Designing a nanobody against an Amycolatopsis DUF4240 protein

The target is a DUF4240 domain-containing protein from Amycolatopsis, possibly just one domain of it: MGERFLWRLIATAREQSGPDTLAGVRRLLEEEAAPEVIRFHRELVGVHRRARGWDLLAAFGTLPGAGGIAGFADAISWLVLRGRRDFRRVLADPDELASWAVEPGEIAAAAGLLRAAPERLLPPHDPEEDRRVFEEAIRQALGVAEPAGPPPGEPLQTDRESLRRRYPRLVARYGLAAPDLMPGQR

The starting binder is a 125-residue nanobody: QVQLVESGGGSVQAGGSLRLSCAASGNVNSLVIMGWFRQGPGKEREGVASINVRNGRTYYTDSVKGRFTISQDNAKNTIYLQMNSLKPEDTAMYFCAGSPLPIKDVLRAKSYFYWGRGTQVTVSS

Co-folded model of the target and the binder:
Amino acid sequence: MGERFLWRLIATAREQSGPDTLAGVRRLLEEEAAPEVIRFHRELVGVHRRARGWDLLAAFGTLPGAGGIAGFADAISWLVLRGRRDFRRVLADPDELASWAVEPGEIAAAAGLLRAAPERLLPPHDPEEDRRVFEEAIRQALGVAEPAGPPPGEPLQTDRESLRRRYPRLVARYGLAAPDLMPGQR
Amino acid sequence: QVQLVESGGGSVQAGGSLRLSCAASGNVNSLVIMGWFRQGPGKEREGVASINVRNGRTYYTDSVKGRFTISQDNAKNTIYLQMNSLKPEDTAMYFCAGSPLPIKDVLRAKSYFYWGRGTQVTVSS
Repeated sequence: MGERFLWRLIATAREQSGPDTLAGVRRLLEEEAAPEVIRFHRELVGVHRRARGWDLLAAFGTLPGAGGIAGFADAISWLVLRGRRDFRRVLADPDELASWAVEPGEIAAAAGLLRAAPERLLPPHDPEEDRRVFEEAIRQALGVAEPAGPPPGEPLQTDRESLRRRYPRLVARYGLAAPDLMPGQR
Repeated sequence: QVQLVESGGGSVQAGGSLRLSCAASGNVNSLVIMGWFRQGPGKEREGVASINVRNGRTYYTDSVKGRFTISQDNAKNTIYLQMNSLKPEDTAMYFCAGSPLPIKDVLRAKSYFYWGRGTQVTVSS
């Protein structure tokens, strides 16, 4: 339900660390007590689940390096790192993604956001420990699974004409020359 | 949730011994790591010893190795800290802590979820 701690921490990280907001998030989580680190993670997963829709996935499909369904979590993380205002703006109208230039690799660099809290708290896998006990303890403590796979509901039509109508600004900025960038096609 | 209650603190002369106990109650089956921390006057809370209650592995800060022993009694959901050869520098409020997670930094206070209220240990010269 709550997202206030997440957005406060993102805003602080953006203010303090500017171009490397993810590094800022990691530094801030080092100073938080374990319950607050878990709260950040649960709120982040909640935001991810709320954002997972076919409309947003199709819009990200027009961007360079978004990676389709496999890259969707990274793309959502990238948007979270831009802060609450940009996040809400894009969820309300995904064509607003055209308001910014997205550099190559920028979305992939956001991959660590979902891992920040687990990496702060948990050891790497120890081969001498029972993996099933370790994984169950993680699942029980975190209370959520990392978001993956396609959005719920029915896929959008992703033919070129449909994308031009839905996302005219994105199509104008990035084109439709690469079919493997189209969501639901590949 | 889990509640932690320390006991066994007190005053002792240098060279003496004390044994602290920490009884856990509530959802005790969720615990993975428990530990002892201490905070002296004007100092930050520091890790002393910890134990993985599932596999028995123990960890100690350097200043207490050879003098302090952490142990557990799973039937009573209790951990202990046997403190021998006590020094005035060991004077502190001692806190019991617990975590439902495996922890990479087992002597770091910010990795722990549950805390007792503490028991005072005073070592006079």

The site combines helical residues of the target, including E30, E31, I38, R120 and A141, with loop residues L122 and P123. The starting nanobody engages it through CDR3. Its L101, P102 and F113 lie on nonpolar side chains, K104 hydrogen-bonds to the target's backbone, and R108 and K110 form salt bridges with the target's E30 and E31, respectively.

Every structure here is computed, and every verdict on binding is a prediction from a modeled interface, not a measurement. Numbering runs sequentially along each chain, with no antibody scheme. All substitutions are in the nanobody, and each round is compared with the parent, the best design up to that point.

Round 1. S30N in CDR1 comes with P100F and S111D in CDR3. Neither S30 nor P100 has a steady contact, and S111 only grazes the target's A34 and R120. Predicted affinity rises, and all three substitutions enter the parent. N30 now rests on the target's Q140 and A141, F100 lies against I38, A137, I138, A141 and L142, and D111 forms a salt bridge with R120. Elsewhere, the binder's K104 and K110 gain hydrogen bonds to the target's backbone, while R108 loses its hold on E30. Covering a hydrophobic patch and pairing opposite charges could both help, though their shares cannot be separated.

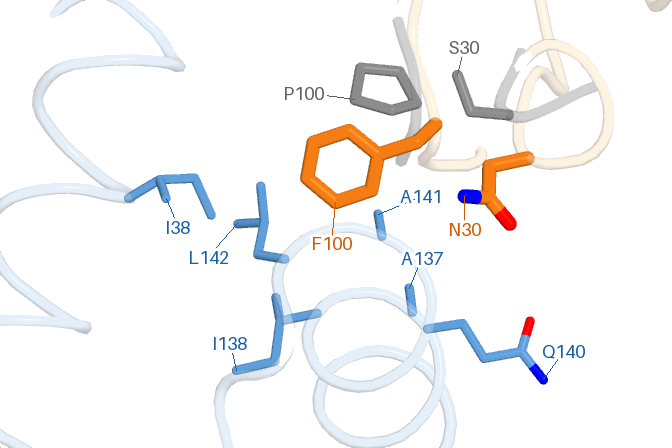
P100F and S30N beside target I38, A137, I138, Q140, A141 and L142, with old side chains gray, new ones orange and target residues blue. In every panel, a dashed line is a polar contact in that particular model; some don't hold up in repeat predictions, and the text doesn't count them.

Round 2. F100Y adds a hydroxyl to the ring on the target's I38, A137, I138, A141 and L142, while Y112D replaces a tyrosine that brushes A34 and P35. The variant scores far below the parent, with no reliable binding pose. A hydroxyl may be costly to bury in that patch, or the loop may need its aromatic residue at 112.

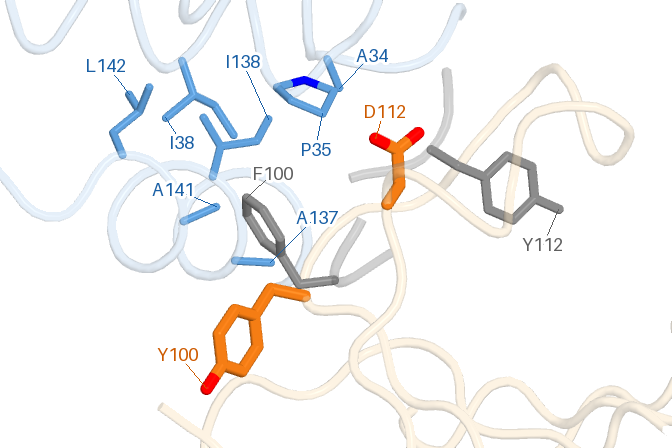
F100Y and Y112D near target A34, P35, I38, A137, I138, A141 and L142.

Round 3. F100P takes the ring off that same patch, and D111A removes the charge paired with the target's R120. Predicted affinity falls sharply, and the model cannot place the binder with confidence. Giving up hydrophobic packing and a salt bridge together is the likely cause, but neither loss is tested alone here.

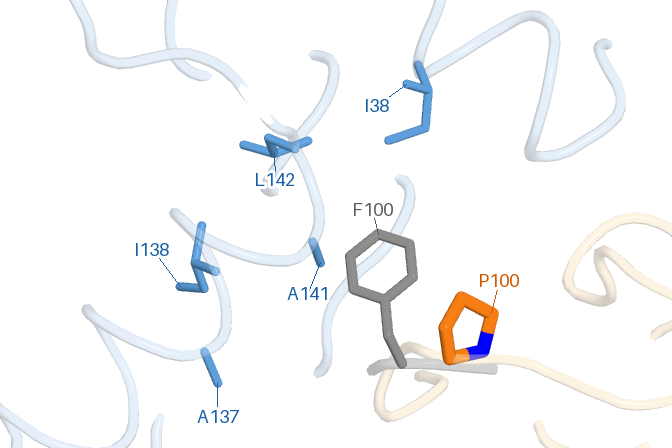
F100P with target I38, A137, I138, A141 and L142.

Round 4. L101I, R108Q and Y112F arrive together. L101 nestles against the target's L121, L122 and F134, R108 sits near the similarly charged R120, and Y112 skims A34 and P35. The combination is computed to be strongly unfavorable, leaving the pose uncertain. Isoleucine branches closer to the backbone than leucine and might fit badly, although either other substitution could contribute.

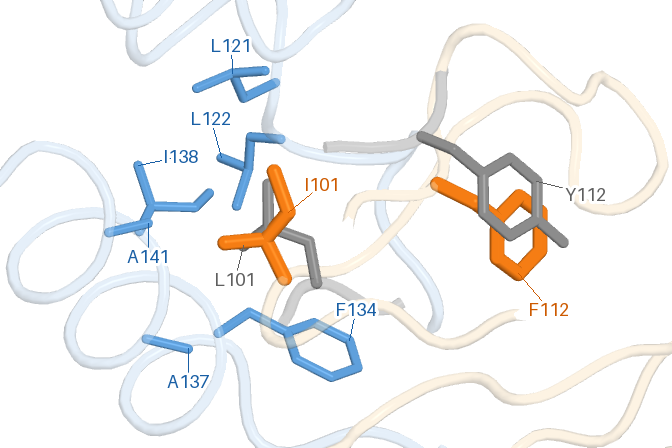
L101I and Y112F shown with target L121, L122, F134, A137, I138 and A141.

Round 5. L101F alone puts an aromatic ring where leucine meets the target's L121, L122 and F134. It scores well below the parent and yields no dependable complex. Both side chains are hydrophobic, so the likely problem is shape: a broad, rigid ring may not fit the space that leucine fills.

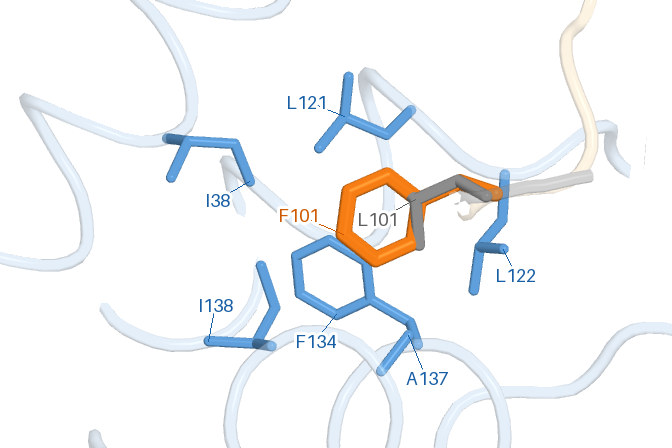
L101F among target I38, L121, L122, F134, A137 and I138.

Round 6. L101F is now paired with I103S, which shrinks a residue in faint contact with the target's L121 and P123. Predicted affinity falls steeply, again without a trustworthy pose. A smaller, polar residue nearby does not rescue F101, and since L101F is damaging by itself, little can be learned about serine at 103.

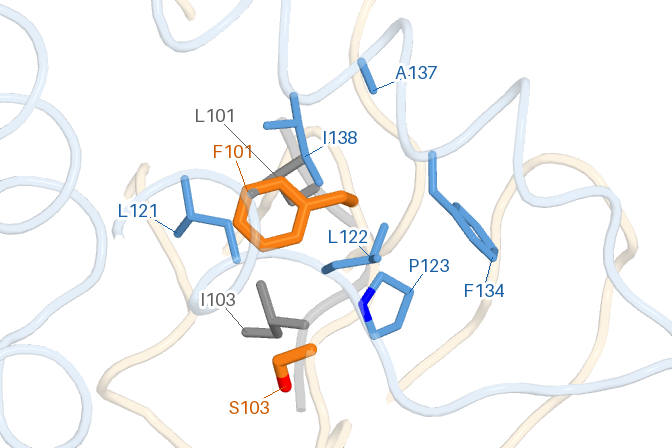
L101F and I103S next to target L121, L122, P123, F134, A137 and I138.

Round 7. D111Y exchanges the aspartate that pairs with the target's R120 for a large, neutral ring. This is computed to be highly unfavorable, and no convincing pose emerges. Tyrosine cannot form the salt bridge. The starting design had a pose with a small, neutral serine here, so bulk probably adds to the harm.

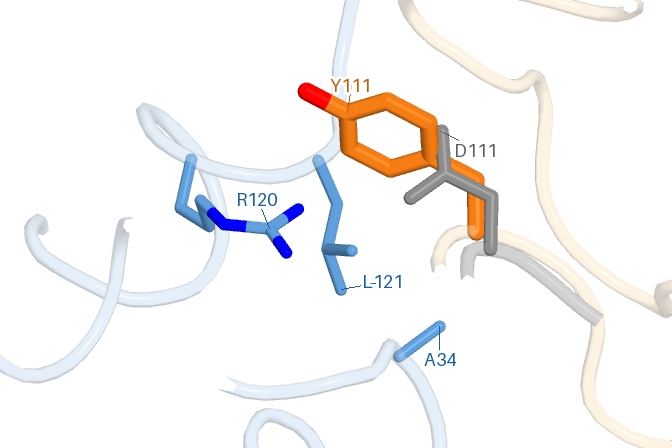
D111Y beside target A34, R120 and L121.

Round 8. R108Q removes a positive charge near the target's R120, and F113Y adds a hydroxyl to the ring lying on A34, P35, I38 and L121. The pair scores above the parent, and both substitutions are carried forward. Q108 makes no lasting contact, while Y113 packs against the target's P35, I38 and L142. Relief of charge repulsion, a better-seated ring, or both could explain the gain. The result also makes R108Q a less likely culprit in round 4.

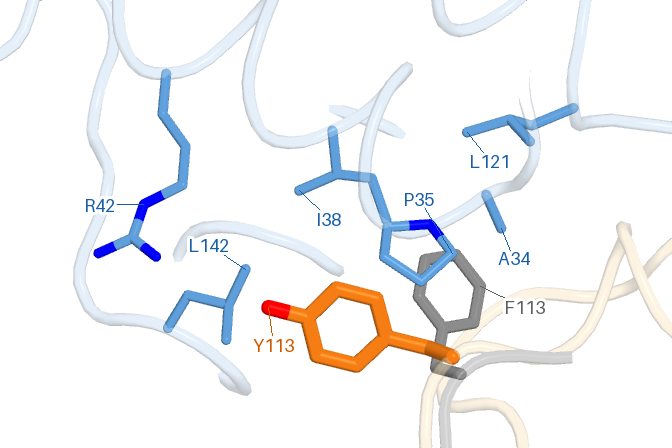
F113Y with target A34, P35, I38, R42, L121 and L142.

Round 9. I33L changes a CDR1 residue that has no steady contact with the target. Predicted affinity rises, and this variant becomes the parent. L33 stays clear of the target too, and the binder's L101 stops touching L121. The contacts do not explain the gain, though an indirect effect on loop packing is possible.

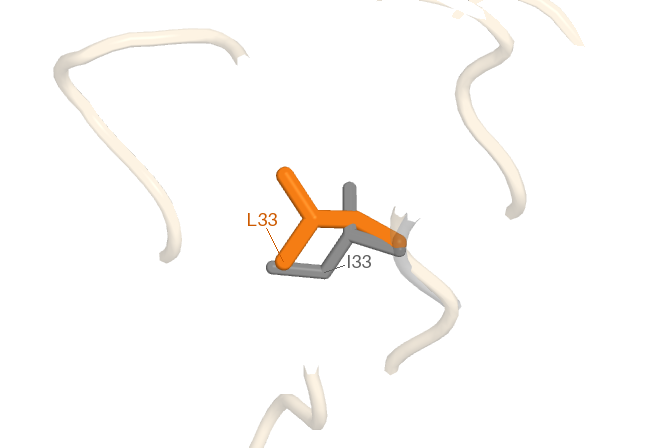
I33L, with no target residue close enough to draw.

Round 10. N30Q lengthens a CDR1 side chain that, in the current parent, hydrogen-bonds to the backbone of the target's Q140 and rests on Q140 and A141. Predicted affinity is essentially unchanged, and the parent keeps N30. The glutamine touches only A141. Losing the hydrogen bond at no clear cost suggests that this bond contributes little.

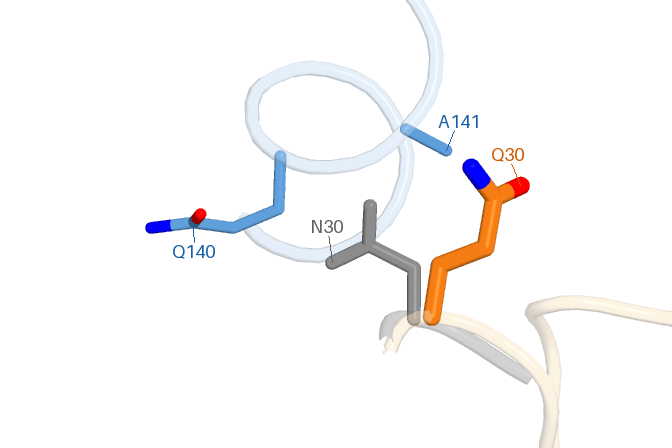
N30Q near target Q140 and A141.

Round 11. N30W places tryptophan at that contact with the target's Q140 and A141, and I103M replaces the isoleucine that grazes L121 and P123. The variant scores far below the parent, with its placement unresolved. A position that accepts either amide may lack room for so large a ring, but the methionine could also be responsible.

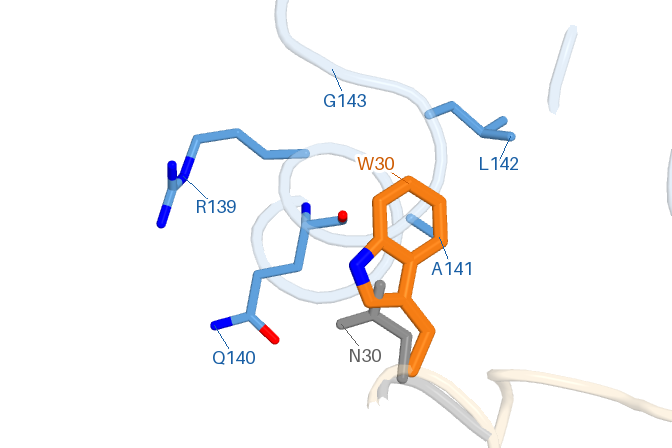
N30W, laid onto the parent's pose, with target R139, Q140, A141, L142 and G143.

Round 12. F100M swaps the ring on the target's I38, A137, I138, A141 and L142 for a flexible chain. Alongside it, K104L replaces a lysine that hydrogen-bonds to the backbone of E119, pairs main chains with L121, and lies along L121, L122 and P123. Together they are computed to be very unfavorable, and no firm pose is found. Methionine may cover the patch less well, and leucine has no amine to offer E119. Either could account for the drop.

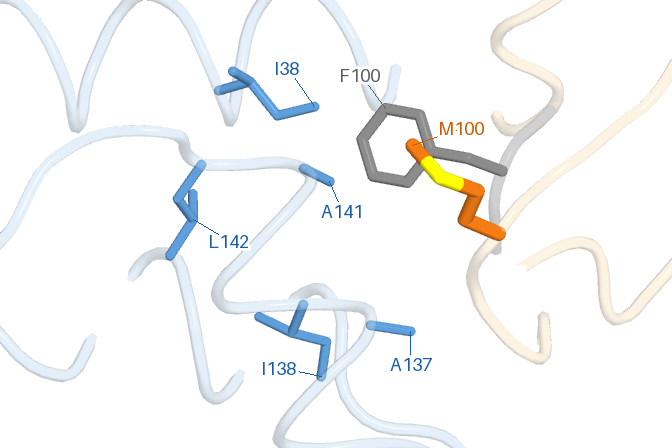
F100M against target I38, A137, I138, A141 and L142.

Round 13. This round combines N27R in CDR1 with L101M and K110S. N27 lightly touches the target's Q140 and A141, and L101 now sits against I38, L122 and F134. K110 hydrogen-bonds to the backbone of the target's E30, rests on A33 and pairs main chains with A34, close to the positive R120. Predicted affinity falls a long way, and the binding mode is uncertain. Serine is probably too short to replace lysine, and methionine may miss leucine's fit, but no single cause is isolated.

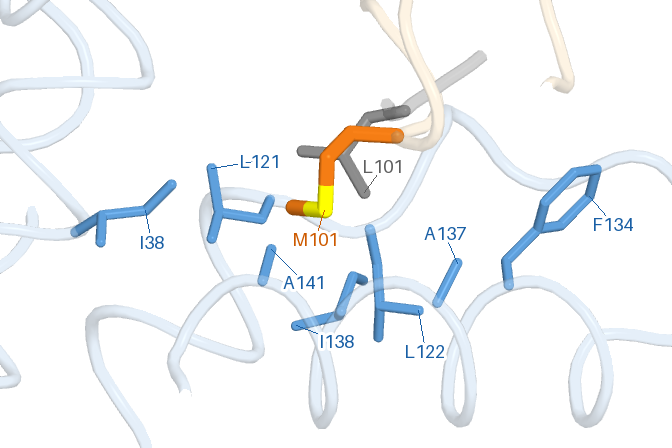
L101M among target I38, L121, L122, F134, A137, I138 and A141.

Round 14. Y113R replaces the ring on the target's P35, I38 and L142 with a long, positive side chain. It scores far below the parent and gives no credible pose. Phenylalanine and tyrosine both sit on this nonpolar surface, which suggests that it suits an uncharged ring much better than a group that needs water or a polar partner.

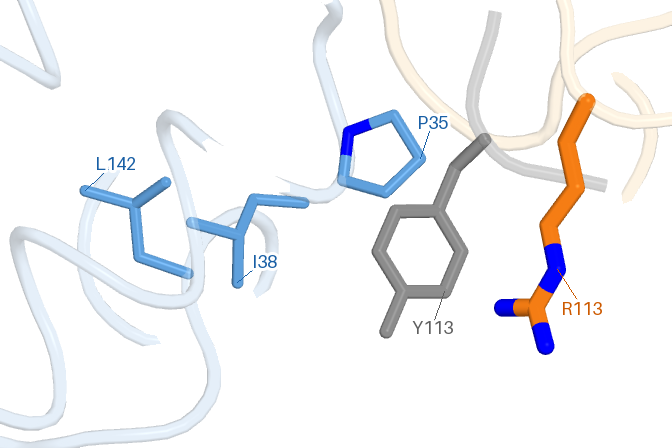
Y113R beside target P35, I38 and L142.

Round 15. D111W replaces the aspartate that bridges to the target's R120 and now also touches L121, while Y113F removes the hydroxyl from the ring on P35, I38 and L142. Predicted affinity falls heavily. The nanobody adopts a different pose, with W111 on the target's A137, Q140 and A141, and F113 on L122, V133 and A137. Earlier parents accommodated F113, so tryptophan is the likelier cause, echoing tyrosine at 111. New hydrophobic contacts need not make up for the arrangement they displace.

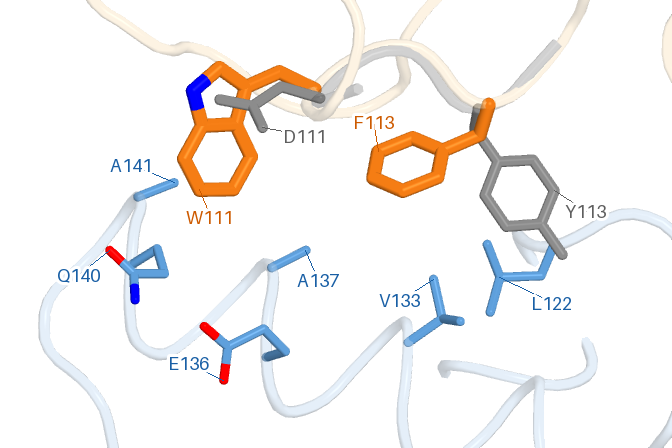
Y113F and D111W, with the old binder laid onto the new pose, near target L122, V133, E136, A137, Q140 and A141.

Round 16. K110Q neutralizes the lysine that bonds to the backbone of the target's E30, lies on A33 and pairs main chains with A34 near R120. The substitution is computed to be strongly unfavorable, with no secure pose. Removing a like charge near R120 is therefore no general recipe. Lysine's reach and charge probably suit the acidic stretch from E30 to E32, and neither glutamine nor serine supplies both.

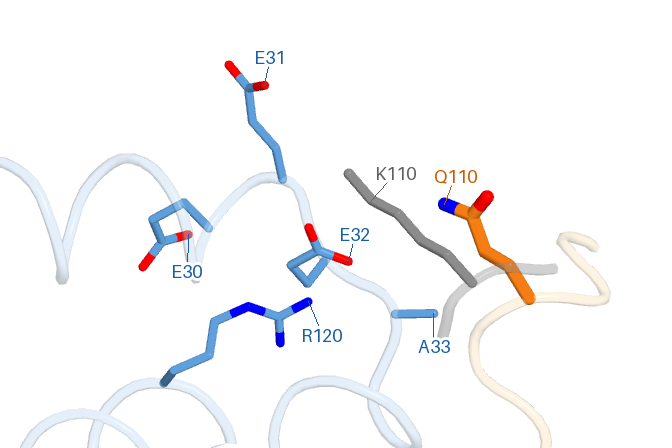
K110Q with target E30, E31, E32, A33 and R120.

Round 17. I103D and Y112D put acids at positions that only brush the target, at L121 and P123 for the former and A34 for the latter. D111Y also removes the partner of the target's R120. The trio scores well below the parent, and the model settles on no pose. D111Y was damaging alone in round 7, so the effect of the new acids remains unknown.

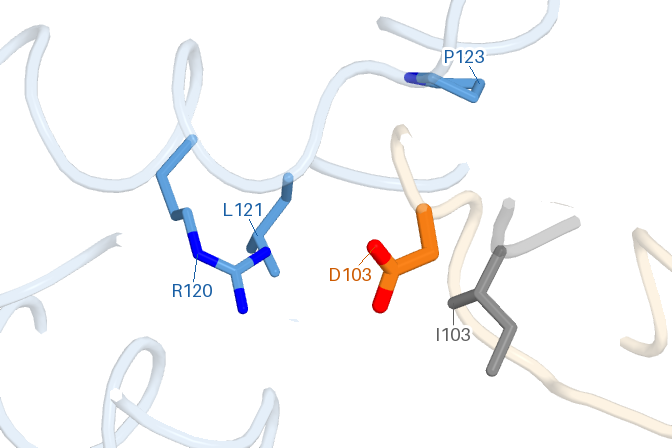
I103D near target R120, L121 and P123.

Round 18. K104L is tried by itself, replacing the lysine that bonds to the backbones of the target's E119 and L121 and stretches along L121, L122 and P123. Predicted affinity falls sharply, and no reliable complex forms in the model. Lysine likely does two jobs, packing with its carbon chain and hydrogen-bonding with its tip, and leucine can imitate only the first. This substitution could explain round 12 without any contribution from F100M.

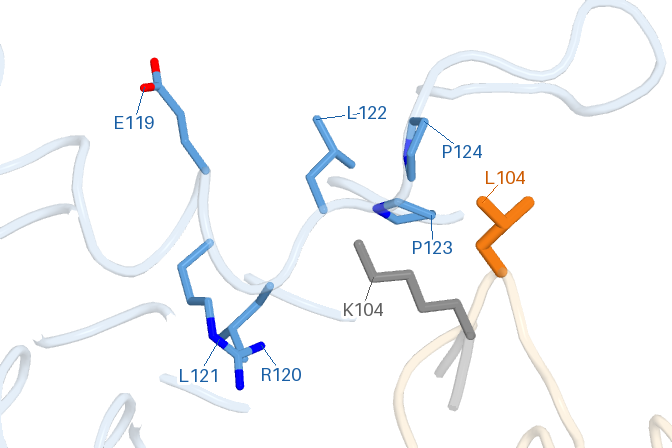
K104L alongside target E119, R120, L121, L122, P123 and P124.

The best design overall is the one from round 9, carrying S30N, I33L, P100F, R108Q, S111D and F113Y. It scores far above the starting nanobody, and its interface is predicted with confidence.

Its sequence is: QVQLVESGGGSVQAGGSLRLSCAASGNVNNLVLMGWFRQGPGKEREGVASINVRNGRTYYTDSVKGRFTISQDNAKNTIYLQMNSLKPEDTAMYFCAGSFLPIKDVLQAKDYYYWGRGTQVTVSS

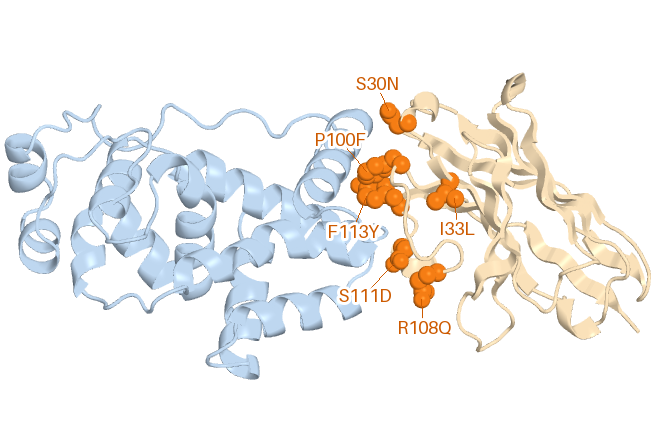
The whole final complex, with the target pale blue, the binder pale orange and side chains that differ from the start as orange spheres.

For this target, the predictions favor a CDR3 with a closely fitted hydrophobic center. The binder's F100 covers the patch formed by I38, A137, I138, A141 and L142, although it was never changed in isolation. Leucine suits position 101, against the target's I38, L122 and F134, with the binder's P102 also resting on L122. An uncharged aromatic ring suits 113, over P35, I38 and L142.

Around that center, the predictions favor lysines at 104 and 110, reaching the target's backbone at E119 and E30, and a small acid at 111 facing R120. In CDR1, asparagine and glutamine serve about equally at 30, and leucine is preferred to isoleucine at 33. Neutral glutamine at 108 is favored in combination with Y113. The changes they argue against most clearly are a ring at 101 or 111, arginine at 113, and trading away either lysine.